# An antibody Fv against a YafQ family toxin

The surface covered by this antibody Fv lay in the N-terminal part of a bacterial YafQ family toxin, from a type II toxin-antitoxin system. There, a strand and neighbouring helices presented lysines alongside aromatic and aliphatic side chains.

Target sequence: MAKYKIYYHKDFIKAYKKISDEERKITDEVIVKLSNDENLEPKYKDHQLKGVLKDFRECHIKSNLLLIYQKHNNELELNILKLGSHSKLFKKY

Starting design: VH: QVQLQESGPGLVKPSETLSLTCTVSGFSVSSDDWHWVRQAPGKGLEWLGVIDDDGDADYNTPFTSRLTISVDTSKNQFSLKLSSVTAADTAVYYCARESYQVLDHWGQGTLVTVSS VL: EIVLTQSPDFQSVTPKEKVTITCRASQSVSLVRHWYQQKPDQSPKLLIKHRDELDSGIPSRFSGSGSGTDFTLTINSLEAEDAATYYCQQSTPITITFGQGTKLEIK

HC and LC mark the binder's heavy and light chains, each numbered sequentially. Nothing was measured in a laboratory: the structures were predicted, and each outcome was judged from the computed interface. Each design was made from the best one so far, called the baseline, and compared with it.

## The strand and its flanking lysines

The first design combined HC Asp54→Trp with LC Pro93→Trp. The aspartate had formed a salt bridge with target Lys14, while the proline had rested against target Tyr8, Phe12 and Tyr16. Predicted affinity fell sharply, and the binder could not be placed reliably. A lost charge pair, crowding among the aromatic rings, or both could have been responsible.

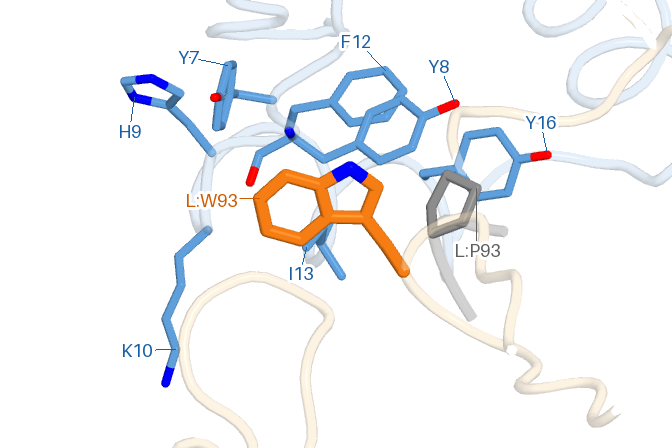
LC Pro93→Trp is overlaid on the baseline pose near target Tyr8, Phe12 and Tyr16, with the old side chain gray, the new one orange and target residues blue. In every panel, a dashed line is a polar contact in that particular model; the text counts only contacts that most of the models share.

LC His50→Glu replaced a ring that lay against target Tyr7. The design ranked far worse and gave no dependable complex. Glutamate probably packed poorly on the tyrosine, and it added charge beside the already acidic LC Asp52 and Glu53.

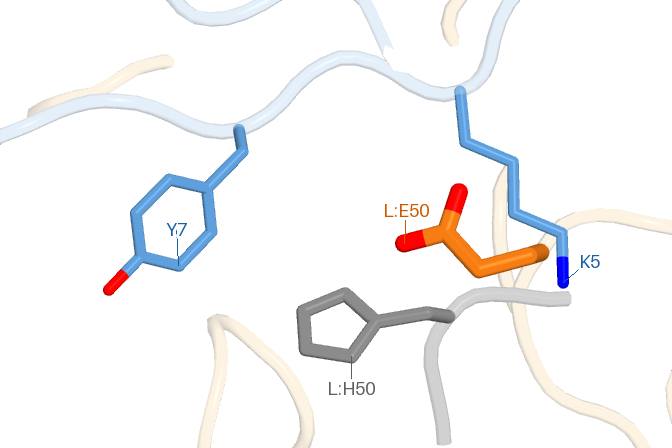
LC His50→Glu is shown with target Lys5 and Tyr7.

HC Gln101→Ile changed a residue that both touched target Tyr8 and hydrogen-bonded to its backbone. This was predicted to be very harmful, leaving the binding orientation uncertain. Isoleucine's branched hydrocarbon cannot make that bond, a likely cause of the loss.

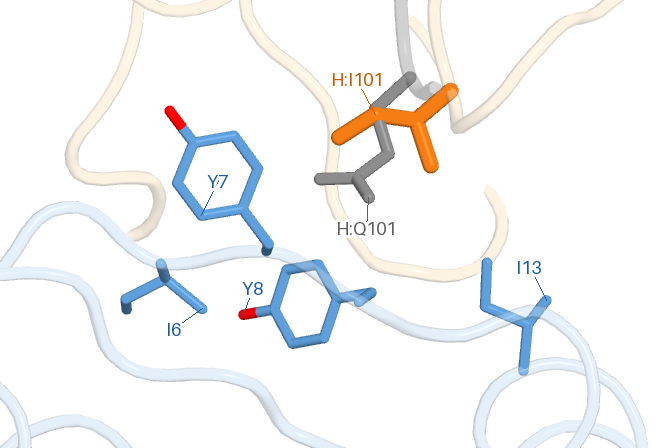
HC Gln101→Ile appears beside target Tyr7, Tyr8 and Ile13.

HC Asp32→Pro came with LC Val32→Tyr. The aspartate had grazed target Lys10, and the valine had leaned on target Tyr8. Predicted affinity fell steeply, and no clear docking emerged. Tyrosine may have been too large, or proline may have distorted the first HC loop.

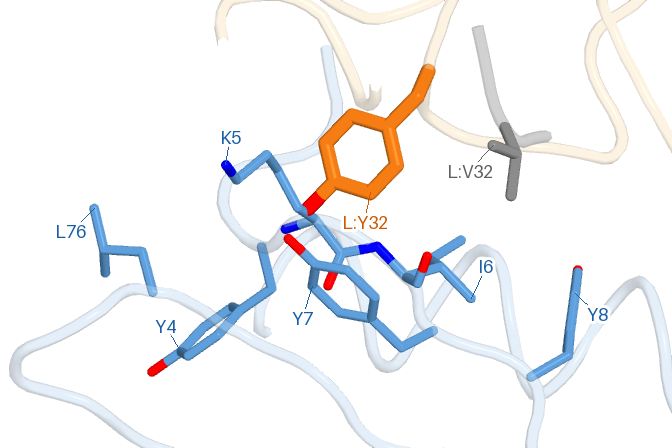
LC Val32→Tyr is overlaid on the baseline pose near target Ile6, Tyr7 and Tyr8.

LC Asp52→Leu removed a salt bridge to target Lys5. The result ranked far worse, with no trustworthy placement of the binder. Leucine has a similar shape but no charge, which suggested that the charge pair mattered even with LC Glu53 available to the same lysine.

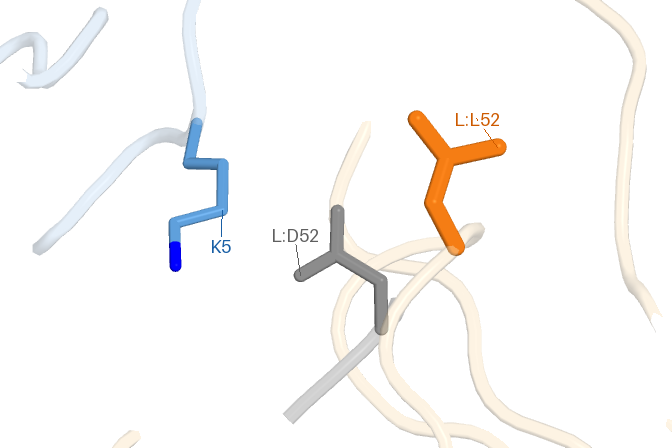
LC Asp52→Leu is shown with target Lys5.

## Around the backbone of target Tyr8

HC Tyr100→Gly and HC Gln101→Asn altered, respectively, a residue without lasting target contact and the glutamine bonded to target Tyr8. Together they were predicted to be harmless but brought no gain, so the baseline stayed. Asparagine kept the backbone hydrogen bond without the packing, and LC Ser67 gained contact with target Met1. Set beside the isoleucine result, this suggested that the amide mattered more than side-chain length.

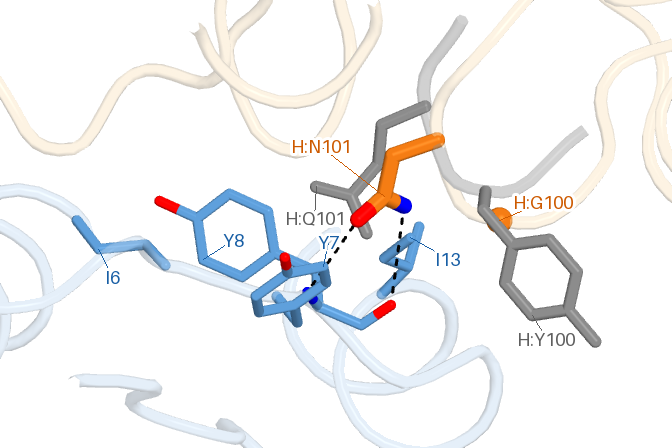
HC Tyr100→Gly and Gln101→Asn appear with target Tyr7, Tyr8 and Ile13.

LC Leu31→Val shortened a side chain that only brushed target Ile6. Predicted affinity held steady, and the swap was not kept. Valine skimmed target Ile6 and Tyr8, consistent with a peripheral position.

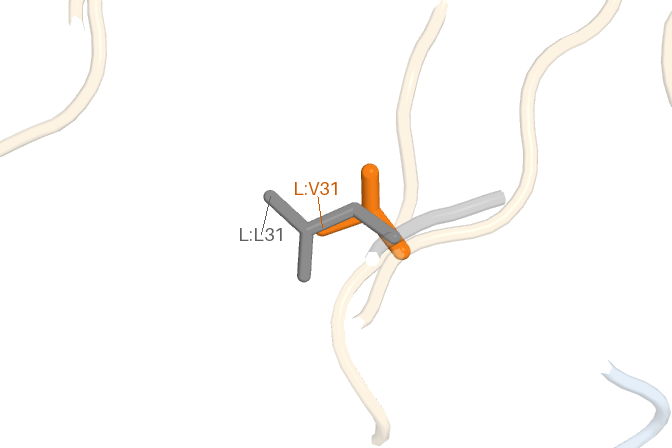
LC Leu31→Val is shown with no target residue close enough to draw.

The next design paired HC Tyr100→Arg with LC Ser30→Ala. The tyrosine had no regular partner, whereas the serine touched target Ile6, Ile31 and Val32 and made a backbone hydrogen bond to target Tyr8. Predicted affinity rose, and both swaps entered the baseline. Alanine retained that bond and the packing on target Ile31 and Val32, while arginine found no lasting contact. A methyl group may have suited this nonpolar patch better than a hydroxyl, but neither swap was tested alone.

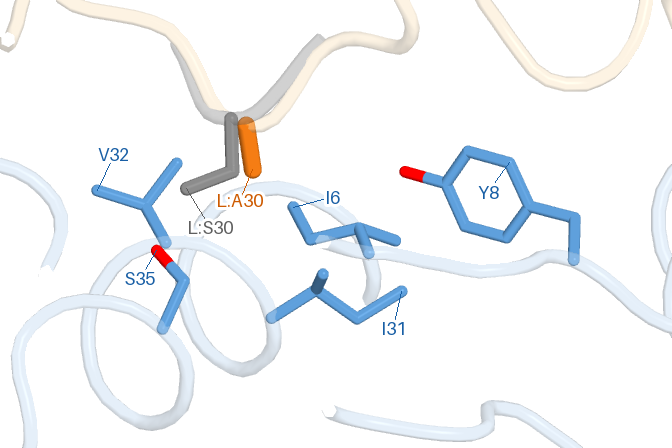
LC Ser30→Ala appears among target Ile6, Tyr8, Ile31 and Val32.

## The lysine-rich helix and the third LC loop

HC Asp54→Pro took away a carboxylate paired with target Lys14. This design ranked worse. Proline made no persistent contact, so the missing salt bridge was the simplest explanation, although a stiffer loop may have contributed.

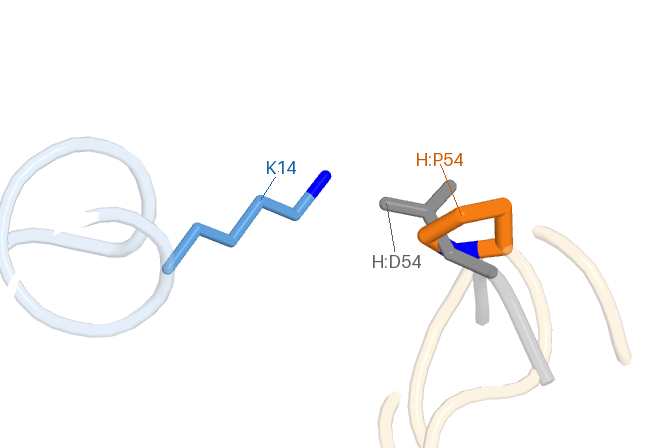
HC Asp54→Pro is shown with target Lys14.

LC Ser91→Trp enlarged a residue that had no sustained contact with the target. The swap was predicted to be harmful. Tryptophan did not engage the target either, so the contacts left the decline unexplained.

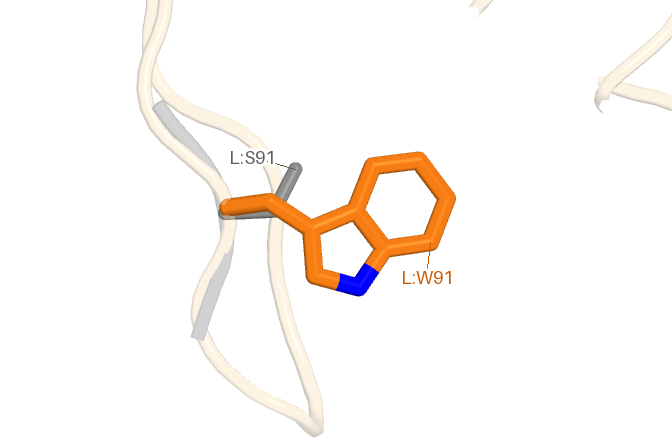
LC Ser91→Trp appears with no target residue in drawing range.

HC Ser31→Asp accompanied LC Pro93→Asn. The serine had just reached target Lys10, and the proline had occupied the aromatic cluster of target Tyr8, Phe12 and Tyr16. Predicted affinity fell a long way. The aspartate had no stable partner, yet asparagine still touched the same rings. A polar amide may have been a poor substitute for proline's rigid, nonpolar ring, though the HC swap could have shared the blame.

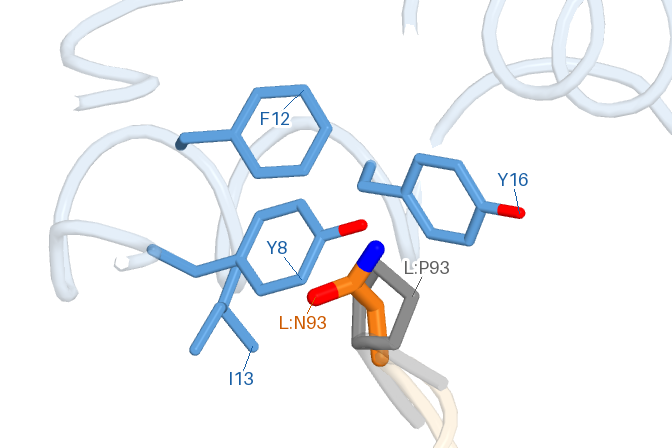
LC Pro93→Asn is shown among target Tyr8, Phe12, Ile13 and Tyr16.

HC Ser31→Ile and LC Ser91→Asn revisited two serines, the first lightly touching target Lys10 and the second without a steady partner. The design ranked about level with the baseline and was set aside. Neither new side chain held a target contact, and both positions appeared to allow some variation.

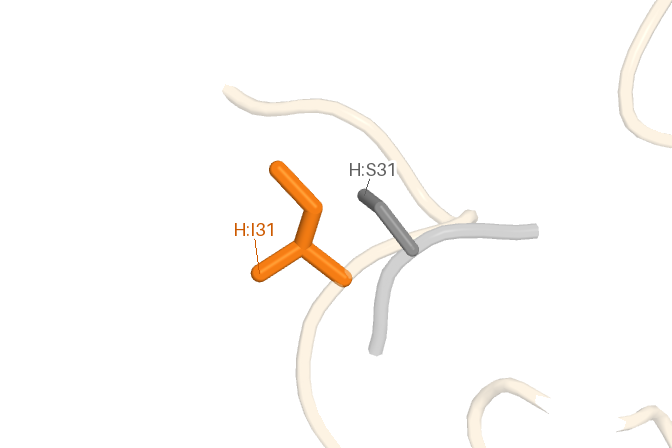
HC Ser31→Ile is shown without any target residue near enough to include.

HC Asp58→Thr replaced a residue that lay against target Lys17 and formed a salt bridge with it. The swap was predicted to be helpful and was carried into the baseline. Threonine scarcely reached the lysine, so the contacts did not explain the gain. HC Asp52 still paired with target Lys17, perhaps making a second carboxylate dispensable.

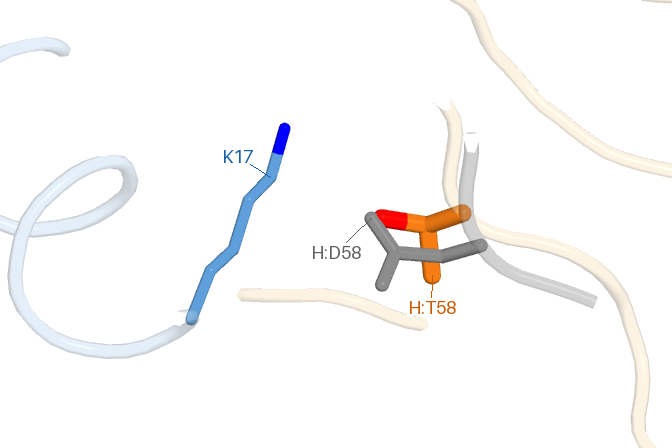
HC Asp58→Thr appears beside target Lys17.

## The aromatic cluster and the first LC loop

LC Pro93→Trp was then made alone, at the position facing target Tyr8, Phe12 and Tyr16. It ranked far worse, and the complex could not be modelled with confidence. The bulky indole probably did not fit, or the loop needed proline's constraint. This swap alone might have accounted for the first design's decline.

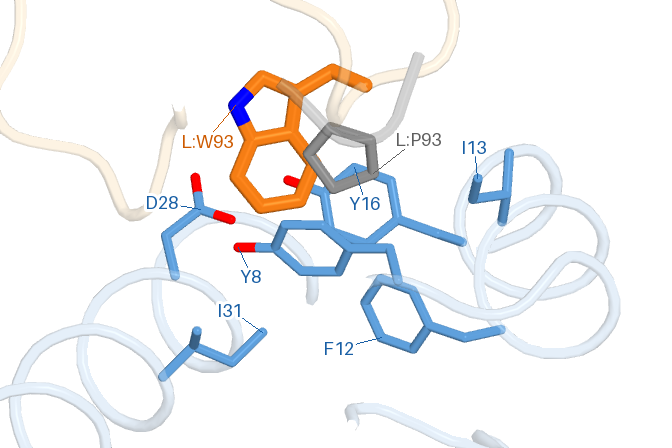
LC Pro93→Trp is shown with target Tyr8, Phe12, Ile13 and Tyr16.

LC Leu31→Gly removed the side chain that grazed target Ile6. Predicted affinity was essentially unchanged, and leucine stayed. Glycine made no regular contact, again suggesting a minor role for this position. Elsewhere, HC Gln101 regained its hydrogen bond to the backbone of target Tyr8, which the baseline by then lacked.

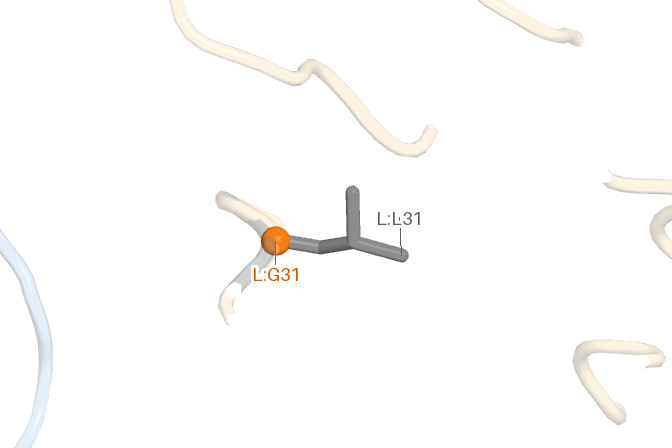
LC Leu31→Gly appears with no target residue close enough to show.

LC Val32→Ile and LC Arg33→Tyr changed the valine resting on target Tyr8 and a neighbour with no consistent target contact. The pair was predicted to be harmless, without displacing the baseline. Isoleucine reached target Ile6 as well as Tyr8, while the new tyrosine remained unengaged. There seemed to be room for one more carbon at LC position 32.

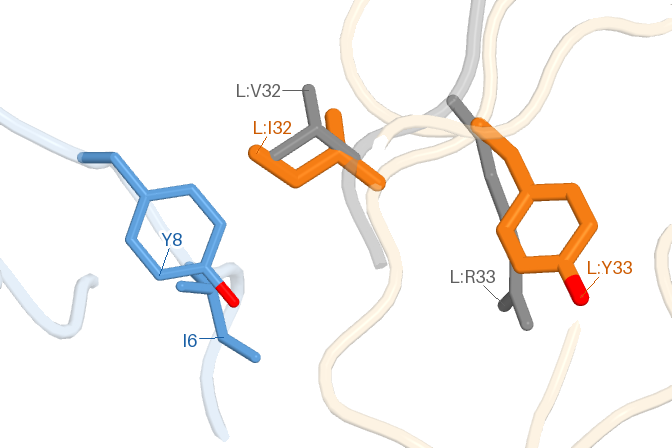
LC Val32→Ile and Arg33→Tyr are shown with target Ile6 and Tyr8.

LC Val32→Ile was also combined with LC Ile94→Thr. The old residues had touched target Tyr8 and target Tyr16 and Lys17, respectively. Predicted affinity fell, although both replacements kept those partners. Since isoleucine at LC position 32 had been tolerated in the preceding pair, the smaller, more polar threonine was the likelier cause, but its effect was not isolated.

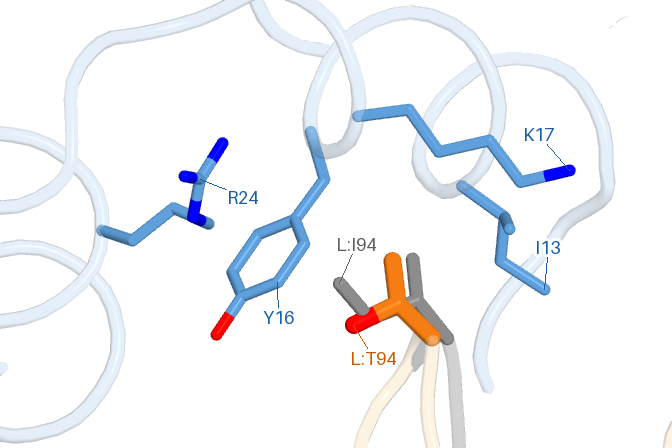
LC Ile94→Thr appears near target Ile13, Tyr16, Lys17 and Arg24.

LC Val29→Tyr and LC Val32→Trp replaced one valine in marginal contact with target Val32 and another lying against target Tyr8. The design ranked far worse. The tyrosine met target Asp28, the tryptophan touched target Ile6 and Tyr8 and hydrogen-bonded to the former's backbone, and HC Arg100 reached target Tyr7. However, LC Ala30 lost its bond to target Tyr8 and its packing on target Ile31, and HC Gln101 lost contact with target Ile13. The large rings apparently gained their contacts at the expense of more useful ones.

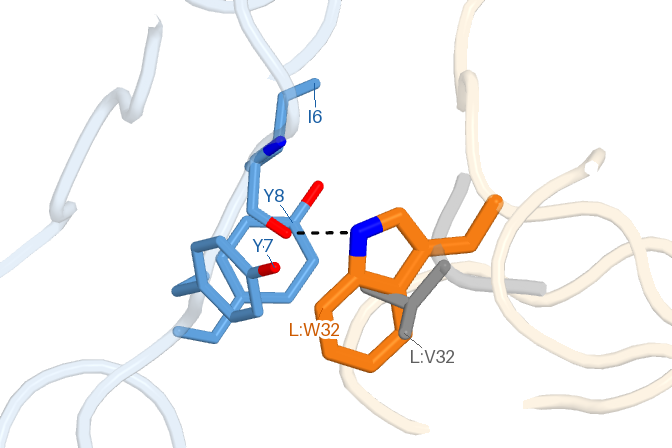
LC Val32→Trp is shown beside target Ile6, Tyr7 and Tyr8.

## The interface as a whole

The best design carried HC Asp58→Thr, HC Tyr100→Arg and LC Ser30→Ala. It ranked better than the start, and its interface was predicted with moderate confidence.

Final design: VH: QVQLQESGPGLVKPSETLSLTCTVSGFSVSSDDWHWVRQAPGKGLEWLGVIDDDGDATYNTPFTSRLTISVDTSKNQFSLKLSSVTAADTAVYYCARESRQVLDHWGQGTLVTVSS VL: EIVLTQSPDFQSVTPKEKVTITCRASQSVALVRHWYQQKPDQSPKLLIKHRDELDSGIPSRFSGSGSGTDFTLTINSLEAEDAATYYCQQSTPITITFGQGTKLEIK

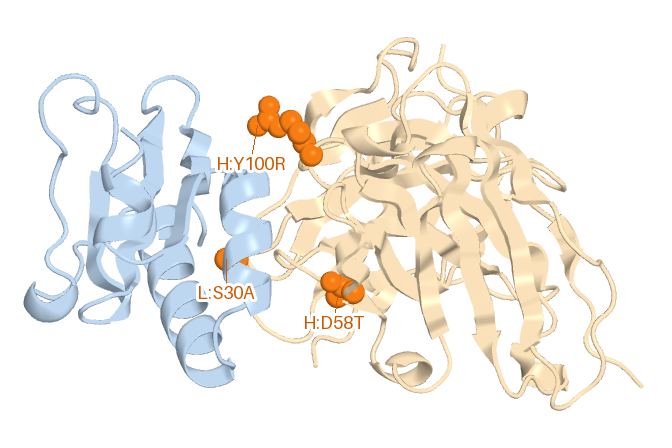
The final complex shows the target in pale blue and the binder in pale orange, with side chains changed from the start as orange spheres.

Along the strand, the predictions favored an acid at LC position 52 for target Lys5, histidine at LC 50 against target Tyr7, and an amide at HC 101 beside target Tyr8. On the nonpolar surface they favored proline at LC 93, valine or isoleucine at LC 32, and probably isoleucine at LC 94. Alanine at LC 30 was favored in combination with arginine at HC 100.

Along the helix, the preferred design kept HC Asp33, Asp52, Asp53 and Asp54 opposite target Lys10, Lys14 and Lys17, while neutral threonine ranked better at HC 58. The changes to avoid, by these predictions, were removing the acid at LC 52 or HC 54, replacing LC Pro93, and placing large aromatic rings at LC 91 or, less certainly, LC 32.